The target is a thioredoxin domain-containing protein from hard ticks (Ixodidae), or possibly a single domain of that protein. Its binding site is largely helical, with a nonpolar patch bordered by charged and polar side chains. The binder is a 63-residue minibinder. All structures and binding outcomes described here come from computation rather than measurement.

Target sequence: MDLFRGKTLLKKDGTTMSADGALRNKRLICIYFAAQWCPPCRVFTPLLARAYRKAKDEGLPIEVVFVSSDRNVNDMTAYVKSDHEDWPSLPYGDALQAGLRARYKVAGIPTLVVVKADGALVSANGRPDVQTKGSRAFKDWLSCI

Starting binder sequence: MILKEYSIGNFIFSLYQDENGYYYVKFVDKDTGEVFKARLIPDDDEESPYDQFDNIVEKLAKQ

Predicted structure:
């Protein structure tokens, strides 16, 4: 089952794309819960961005999907523009946000939930792995599926 | 060993290197006492741990 089936995702440049198109051929989906107002998020996002760029440059079949806890769409947009890599975002206010938080028991931010394409959990705590391994974290997760 | 440190508002950012030669950024929120620590991994892109640290501090300082 595809978690994002039928959804439209927002690209960093402000355009949209289907989740099917964005996630096609990806074996690993990393759901990133964060917000601009969260100081640890402001420290972690650049680290995730660097790891993500390296993984994508190596052709790893991974994707990150940002799920905002920002207080308004303008703050989310500014955050994505200033700090994020080219990963897609769930549009601000999409009802799937609450469903994802509940399904994966997301209690705080920053949280990186690592899943297979069908939504099966690989890691509920991806952030520490990125903090210690950088882009190696993606390779390690892929080796487990 | 602390190599660089900045205070920005209520936050302290430190770049340090441990006894094994690994580089870290440490973030401390003086209001809440929250501590965040992450390794800065050098790589083939030639971006140094100092550059990585400076980038993080710059993004937060532009709040």
């Amino acid at each position: 089952m595809d978690l994002f089936r039928g959804k439209t995702l927002l690209k960093k440049d402000g355009t949209t794309m289907s989740a099917d198109g964005a996630l096609r051929n990806k074996r690993l989906i990393c759901i990133y819960f964060a917000a601009q107002w969260c100081p640890p998020c402001r420290v972690f996002t650049p680290l995730l961005a660097r790891a993500y760029r390296k993984a994508k440059d190596e052709g790893l079949p991974i994707e990150v999907v940002f799920v905002s806890s920002d207080r308004n769409v303008n703050d989310m947009t500014a955050y994505v523009k200033s700090d994020h890599e080219d990963w897609p975002s769930l549009p601000y206010g999409d009802a799937l946000q609450a469903g994802l938080r509940a399904r994966y028991k997301v209690a705080g931010i920053p949280t990186l939930v690592v899943v297979k394409a069908d939504g099966a959990l690989v890691s509920a705590n991806g952030r520490p792995d990125v903090q210690t391994k950088g882009s190696r974290a993606f390779k390690d997760w892929l080796s487990c599926i | 060993m602390i190599l660089k440190e900045y205070s920005i508002g209520n936050f302290i950012f430190s770049l340090y290197q441990d006894e094994n030669g690994y580089y870290y950024v440490k973030f401390v929120d003086k209001d809440t006492g929250e501590v965040f620590k992450a390794r800065l991994i050098p790589d083939d892109d030639e971006e140094s741990p100092y550059d990585q640290f400076d980038n993080i501090v710059e993004k937060l300082a532009k709040q």

In the starting design, the binder's Phe11, Phe27, Phe36 and Ile56 cover a patch formed by target Pro39, Val43, Phe44, Pro46 and Leu47. The binder's fourth strand runs past target Gln131, and its Asp43 and Glu47 form salt bridges with target Arg50. Each candidate below is made from the best design so far and compared with it.

What A38V does to predicted binding is reduce it. Binder Ala38, on the fourth strand, rests against target Gln131, whereas the valine variant cannot be placed on the target with confidence. A branched side chain may be too wide for this close approach.

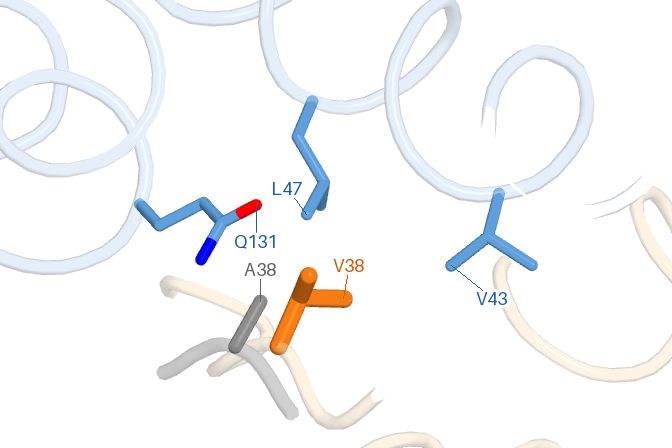
The A38V substitution beside target Val43, Leu47 and Gln131, with the old side chain in gray, the new one in orange and target residues in blue. Throughout, dashed lines are the polar contacts of just the one model drawn; some don't hold up in repeat predictions, and the text doesn't count them.

With F11H, binding is expected to increase, and this candidate becomes the best design so far. On the second strand, histidine lies against target Pro39 as phenylalanine did. Elsewhere, binder Phe13 and Val25 reach target Val43 in place of Phe27, and Lys59 gains target Asp83, while binder Phe36 leaves target Phe44 and Asp43 stops packing against target Lys54. The smaller, more polar ring may let its neighbours settle differently.

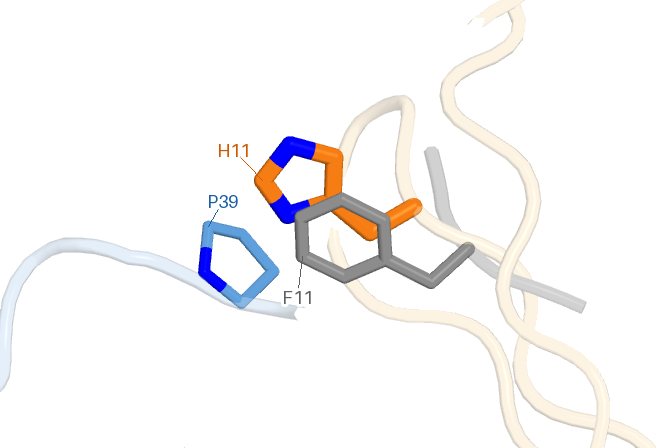
The F11H substitution beside target Pro39.

In silico, the affinity of the I41E variant declines sharply. Binder Ile41, in a loop, lies against target Thr132 and Lys133, and glutamate leaves no reliable binding arrangement. Despite the nearby lysine, nonpolar contact seems more useful here than a negative charge.

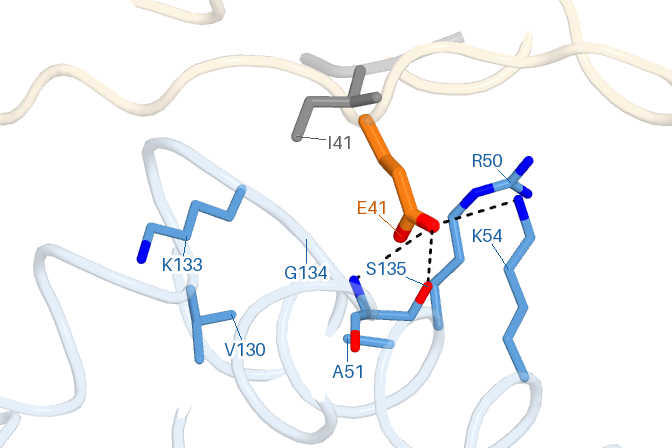
The I41E substitution among target residues including Arg50, Lys54, Val130 and Lys133.

D54E lowers predicted binding. Neither acid at this position in the binder's helix keeps steady contact with the target, but binder Phe13 loses its contact with target Val43. Any effect of the longer side chain is presumably indirect.

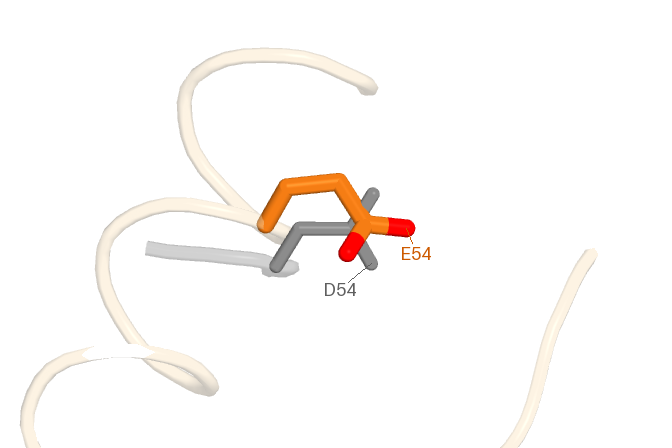
The D54E substitution, with no target residue near enough to show.

Once K59A is introduced, binding is expected to fall steeply. Lys59, on the binder's helix, lies against target Pro46 and Asp83 and hydrogen-bonds to the backbone of Ser82, while its own backbone bonds to target Arg42. The alanine variant has no dependable placement, probably because a methyl group offers neither lysine's reach nor its charged tip.

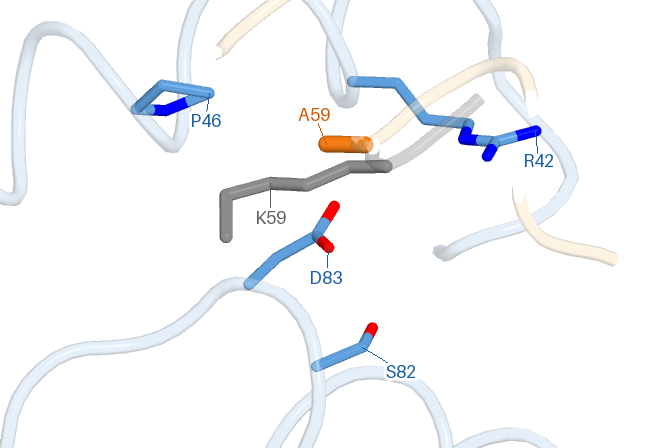
The K59A substitution beside target Arg42, Pro46, Ser82 and Asp83.

The computed affinity of the I41Q variant declines. The isoleucine against target Thr132 and Lys133 is again replaced, and the bound position again becomes uncertain. Neutral glutamine costs less than glutamate, suggesting that lost nonpolar packing hurts and that the negative charge adds to the penalty.

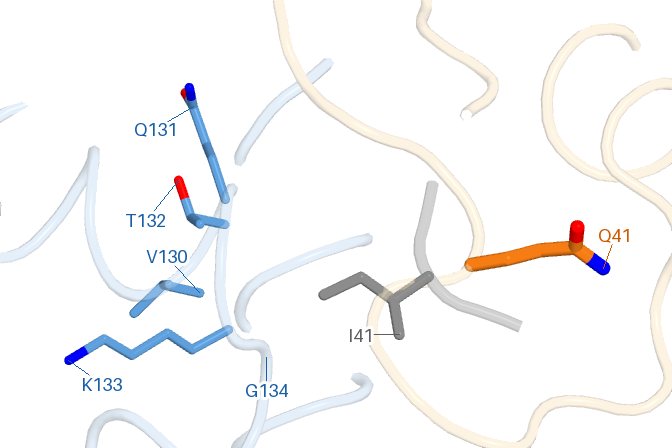
The I41Q substitution beside the target segment from Val130 to Gly134.

S7R improves predicted binding and is carried forward with F11H. This position on the binder's first strand makes no lasting target contact as either serine or arginine, so the contacts do not explain the gain.

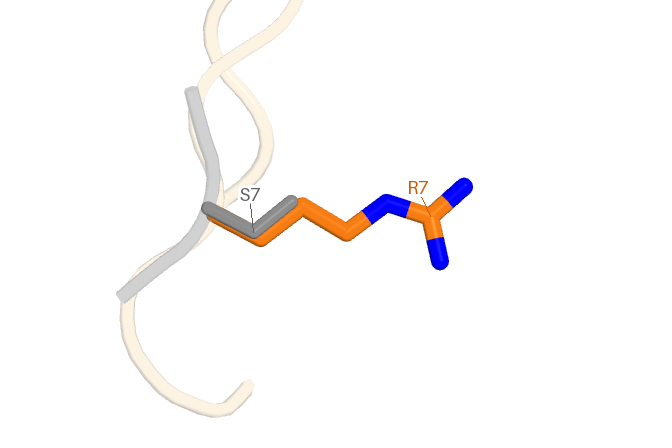
The S7R substitution, with no target residue within drawing range.

With R39W, binding is expected to decrease greatly. At this stage binder Arg39, on the fourth strand, only grazes target Leu47, Gln131 and Thr132, yet tryptophan leaves the complex without a reliable arrangement. The rigid indole may be harder to accommodate than a flexible, charged chain.

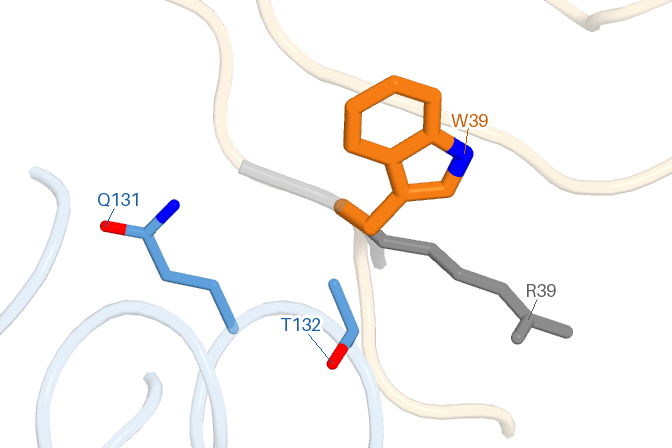
The R39W variant laid onto the earlier design's pose, beside target Gln131 and Thr132.

In silico, the affinity of the F13L variant improves greatly, and the substitution joins F11H and S7R. On the second strand, binder Phe13 touched target Pro39 and Val43, whereas leucine keeps only Val43. Binder Phe27 returns to Val43, and Glu34 now lies against target Pro40 and forms a salt bridge with Arg127. Lost are binder Val25's contact with Val43, Leu60's with target Arg42, and Lys37's backbone hydrogen bond to target Gln131. The smaller side chain plausibly lets the sheet seat more favorably.

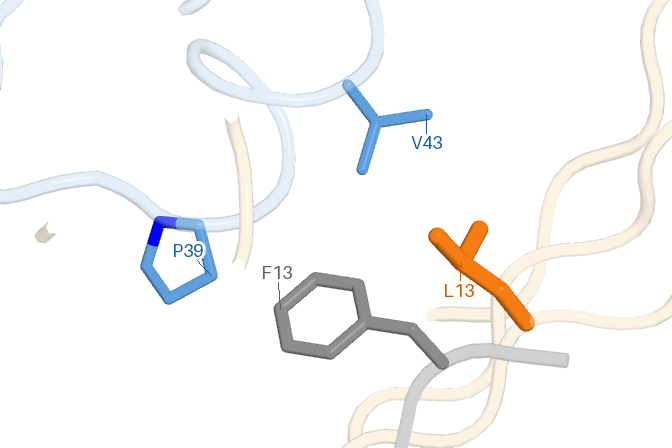
The F13L substitution beside target Pro39 and Val43.

R39W, now tested with Leu13 present, strongly reduces predicted binding. Tryptophan retains the backbone-to-backbone hydrogen bond that binder Arg39 makes with target Gln131 and adds contact with Thr132. The contacts thus do not account for the loss, although both tests suggest that arginine's flexibility or charge suits this position better.

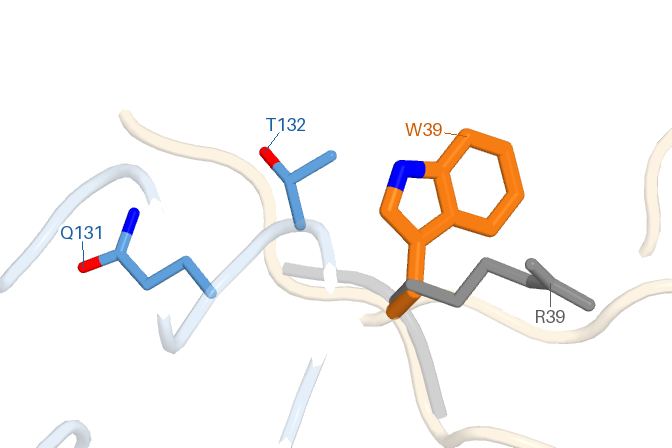
The R39W substitution beside target Gln131 and Thr132.

With D31K, binding is expected to stay about level, and the substitution is not kept. Neither residue in this binder loop holds a contact with the target, which may be why reversing the charge matters little.

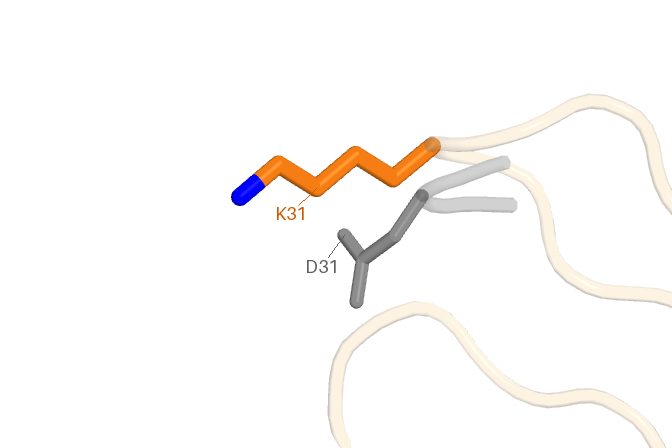
The D31K substitution, with no target residue close enough to appear.

The computed affinity of the E47S variant is on par with that of the best design so far, which retains glutamate. Binder Glu47, in a loop, packs and forms a salt bridge with target Arg50, while serine only brushes it. That bridge appears dispensable, perhaps because binder Asp43 also pairs with Arg50.

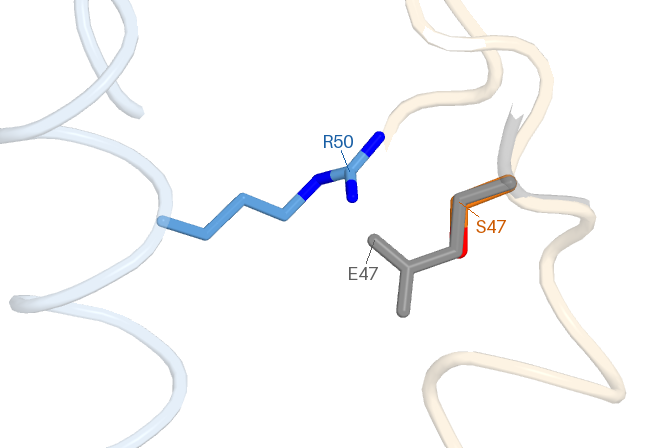
The E47S substitution beside target Arg50.

L40F weakens predicted binding. Binder Leu40, just past the fourth strand, scarcely reaches target Leu47, whereas phenylalanine packs against it. The added contact brings no benefit, possibly because the larger ring strains the surrounding loop.

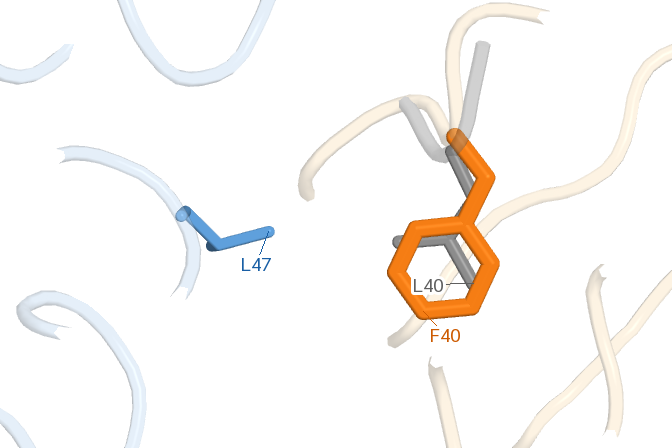
The L40F substitution beside target Leu47.

Once Q63R is introduced, binding is expected to remain much the same, and Gln63 stays. Both side chains at the binder's C-terminus make only glancing contact with target Gln36 and Arg42, consistent with a peripheral position that tolerates added charge.

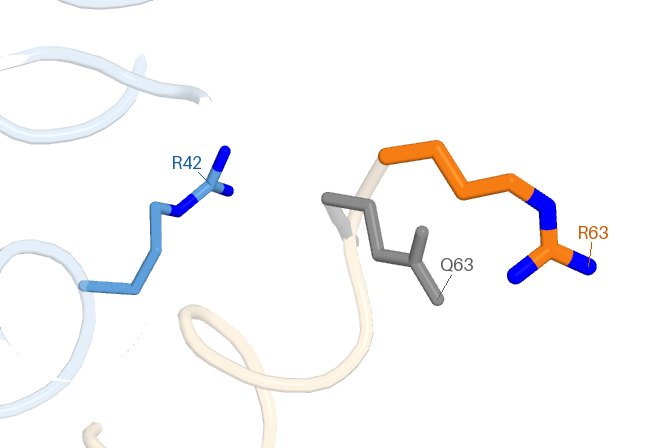
The Q63R substitution beside target Arg42.

In silico, the affinity of the L60Y variant declines. Leu60, on the binder's helix, lies against target Pro39 and Val43. Tyrosine keeps both and adds packing and a backbone hydrogen bond with target Arg42, while binder Lys37 regains its backbone bond to target Gln131. These gains do not explain the decline, though a compact aliphatic group may fit the patch more comfortably.

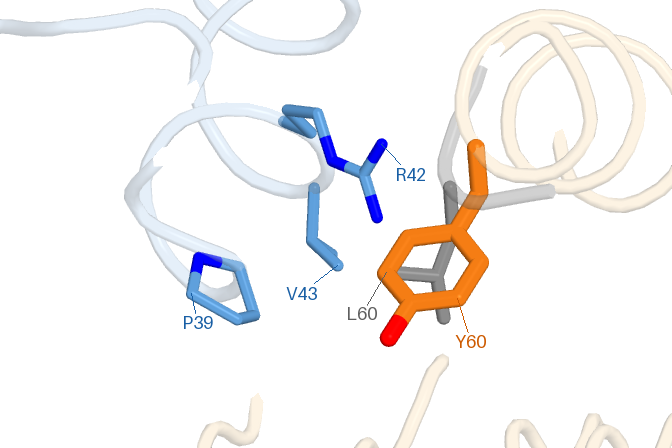
The L60Y substitution beside target Pro39, Arg42 and Val43.

What I56K does to predicted binding is reduce it severely. From the binder's helix, Ile56 contacts target Val43, Pro46 and Leu47, and the lysine variant cannot be positioned reliably. Burying a charge against this nonpolar surface is the likely cost.

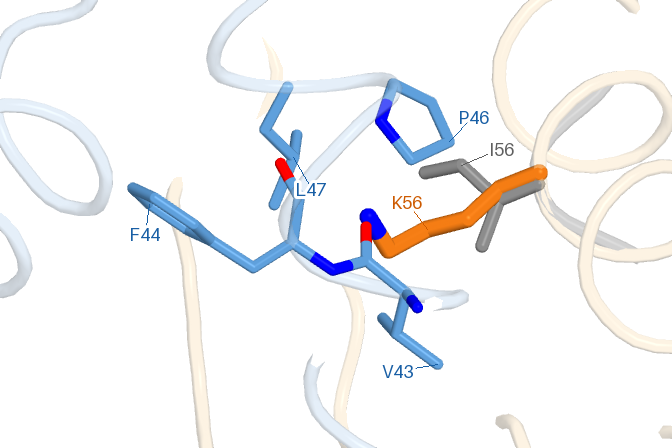
The I56K variant laid onto the earlier design's pose, beside target Val43, Phe44, Pro46 and Leu47.

With K37P, binding is expected to decrease. Binder Lys37 and its replacement both have only marginal contact with target Gln131. Proline lacks a backbone amide hydrogen and restricts backbone angles, so it may distort the fourth strand.

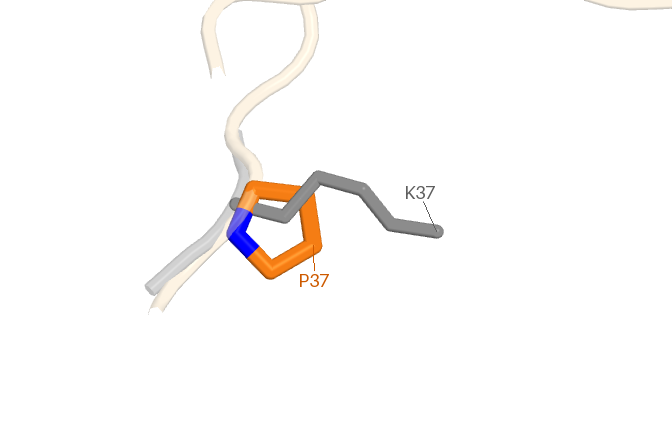
The K37P substitution, with no target residue near enough to be drawn.

The computed affinity of the A38H variant drops sharply. Histidine touches target Leu47 and Gln131, as binder Ala38 does, but binder Glu34 loses its salt bridge with target Arg127 and Phe36 loses contact with Gln131. Together with the valine result, this suggests that larger side chains push the strand out of place.

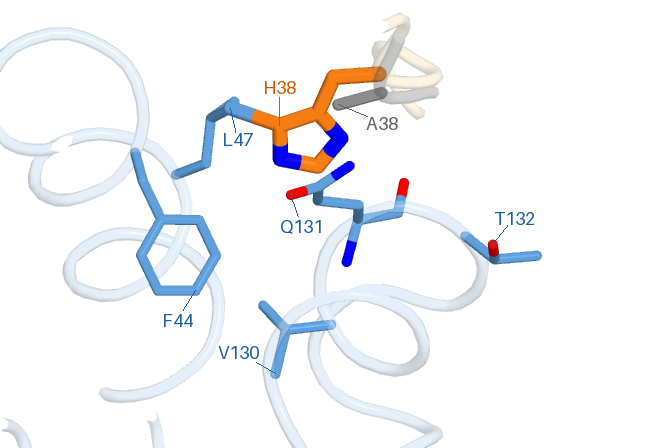
The A38H substitution among target Phe44, Leu47, Val130, Gln131 and Thr132.

The best design overall carries S7R/F11H/F13L. It is predicted to bind far better than the starting design, and its interface is modelled with confidence.

Final binder sequence: MILKEYRIGNHILSLYQDENGYYYVKFVDKDTGEVFKARLIPDDDEESPYDQFDNIVEKLAKQ

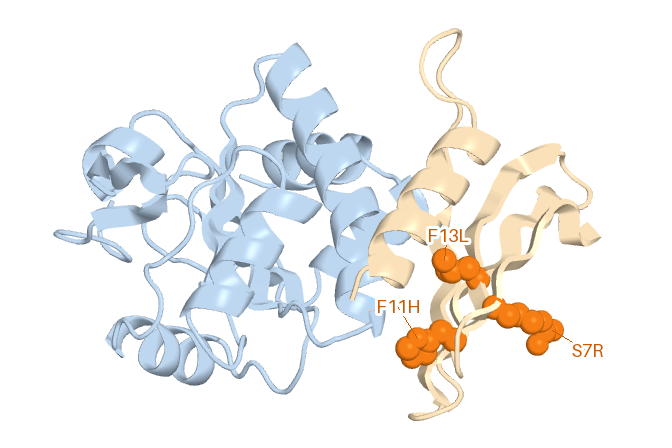
The whole final complex, with the target in pale blue, the binder in pale orange and side chains that differ from the start as orange spheres.

The predictions favor a binder that covers target Pro39, Pro40, Val43, Pro46 and Leu47 with well-fitted, mostly nonpolar side chains. Binder Phe27 and Phe36 supply aromatic surface, Leu13, Ile56 and Leu60 supply aliphatic surface, and histidine is preferred to phenylalanine at position 11. Along target Gln131 to Lys133, they favor an undistorted strand with a small Ala38, the backbone hydrogen bond from Arg39, and a nonpolar Ile41 just beyond. At the rim, binder Lys59 needs its reach toward target Ser82 and Asp83. Binder Glu34 pairs with target Arg127, and Asp43 with target Arg50 and Lys54, although neither acid is tested directly. Away from the interface, Arg7 and Asp54 are preferred for unclear reasons, while binder positions 31, 47 and 63 tolerate the changes tried. The predictions disfavor added bulk at binder positions 38, 39, 40 and 60, polar or charged replacements for Ile41, a charge at 56, alanine at 59 and proline at 37.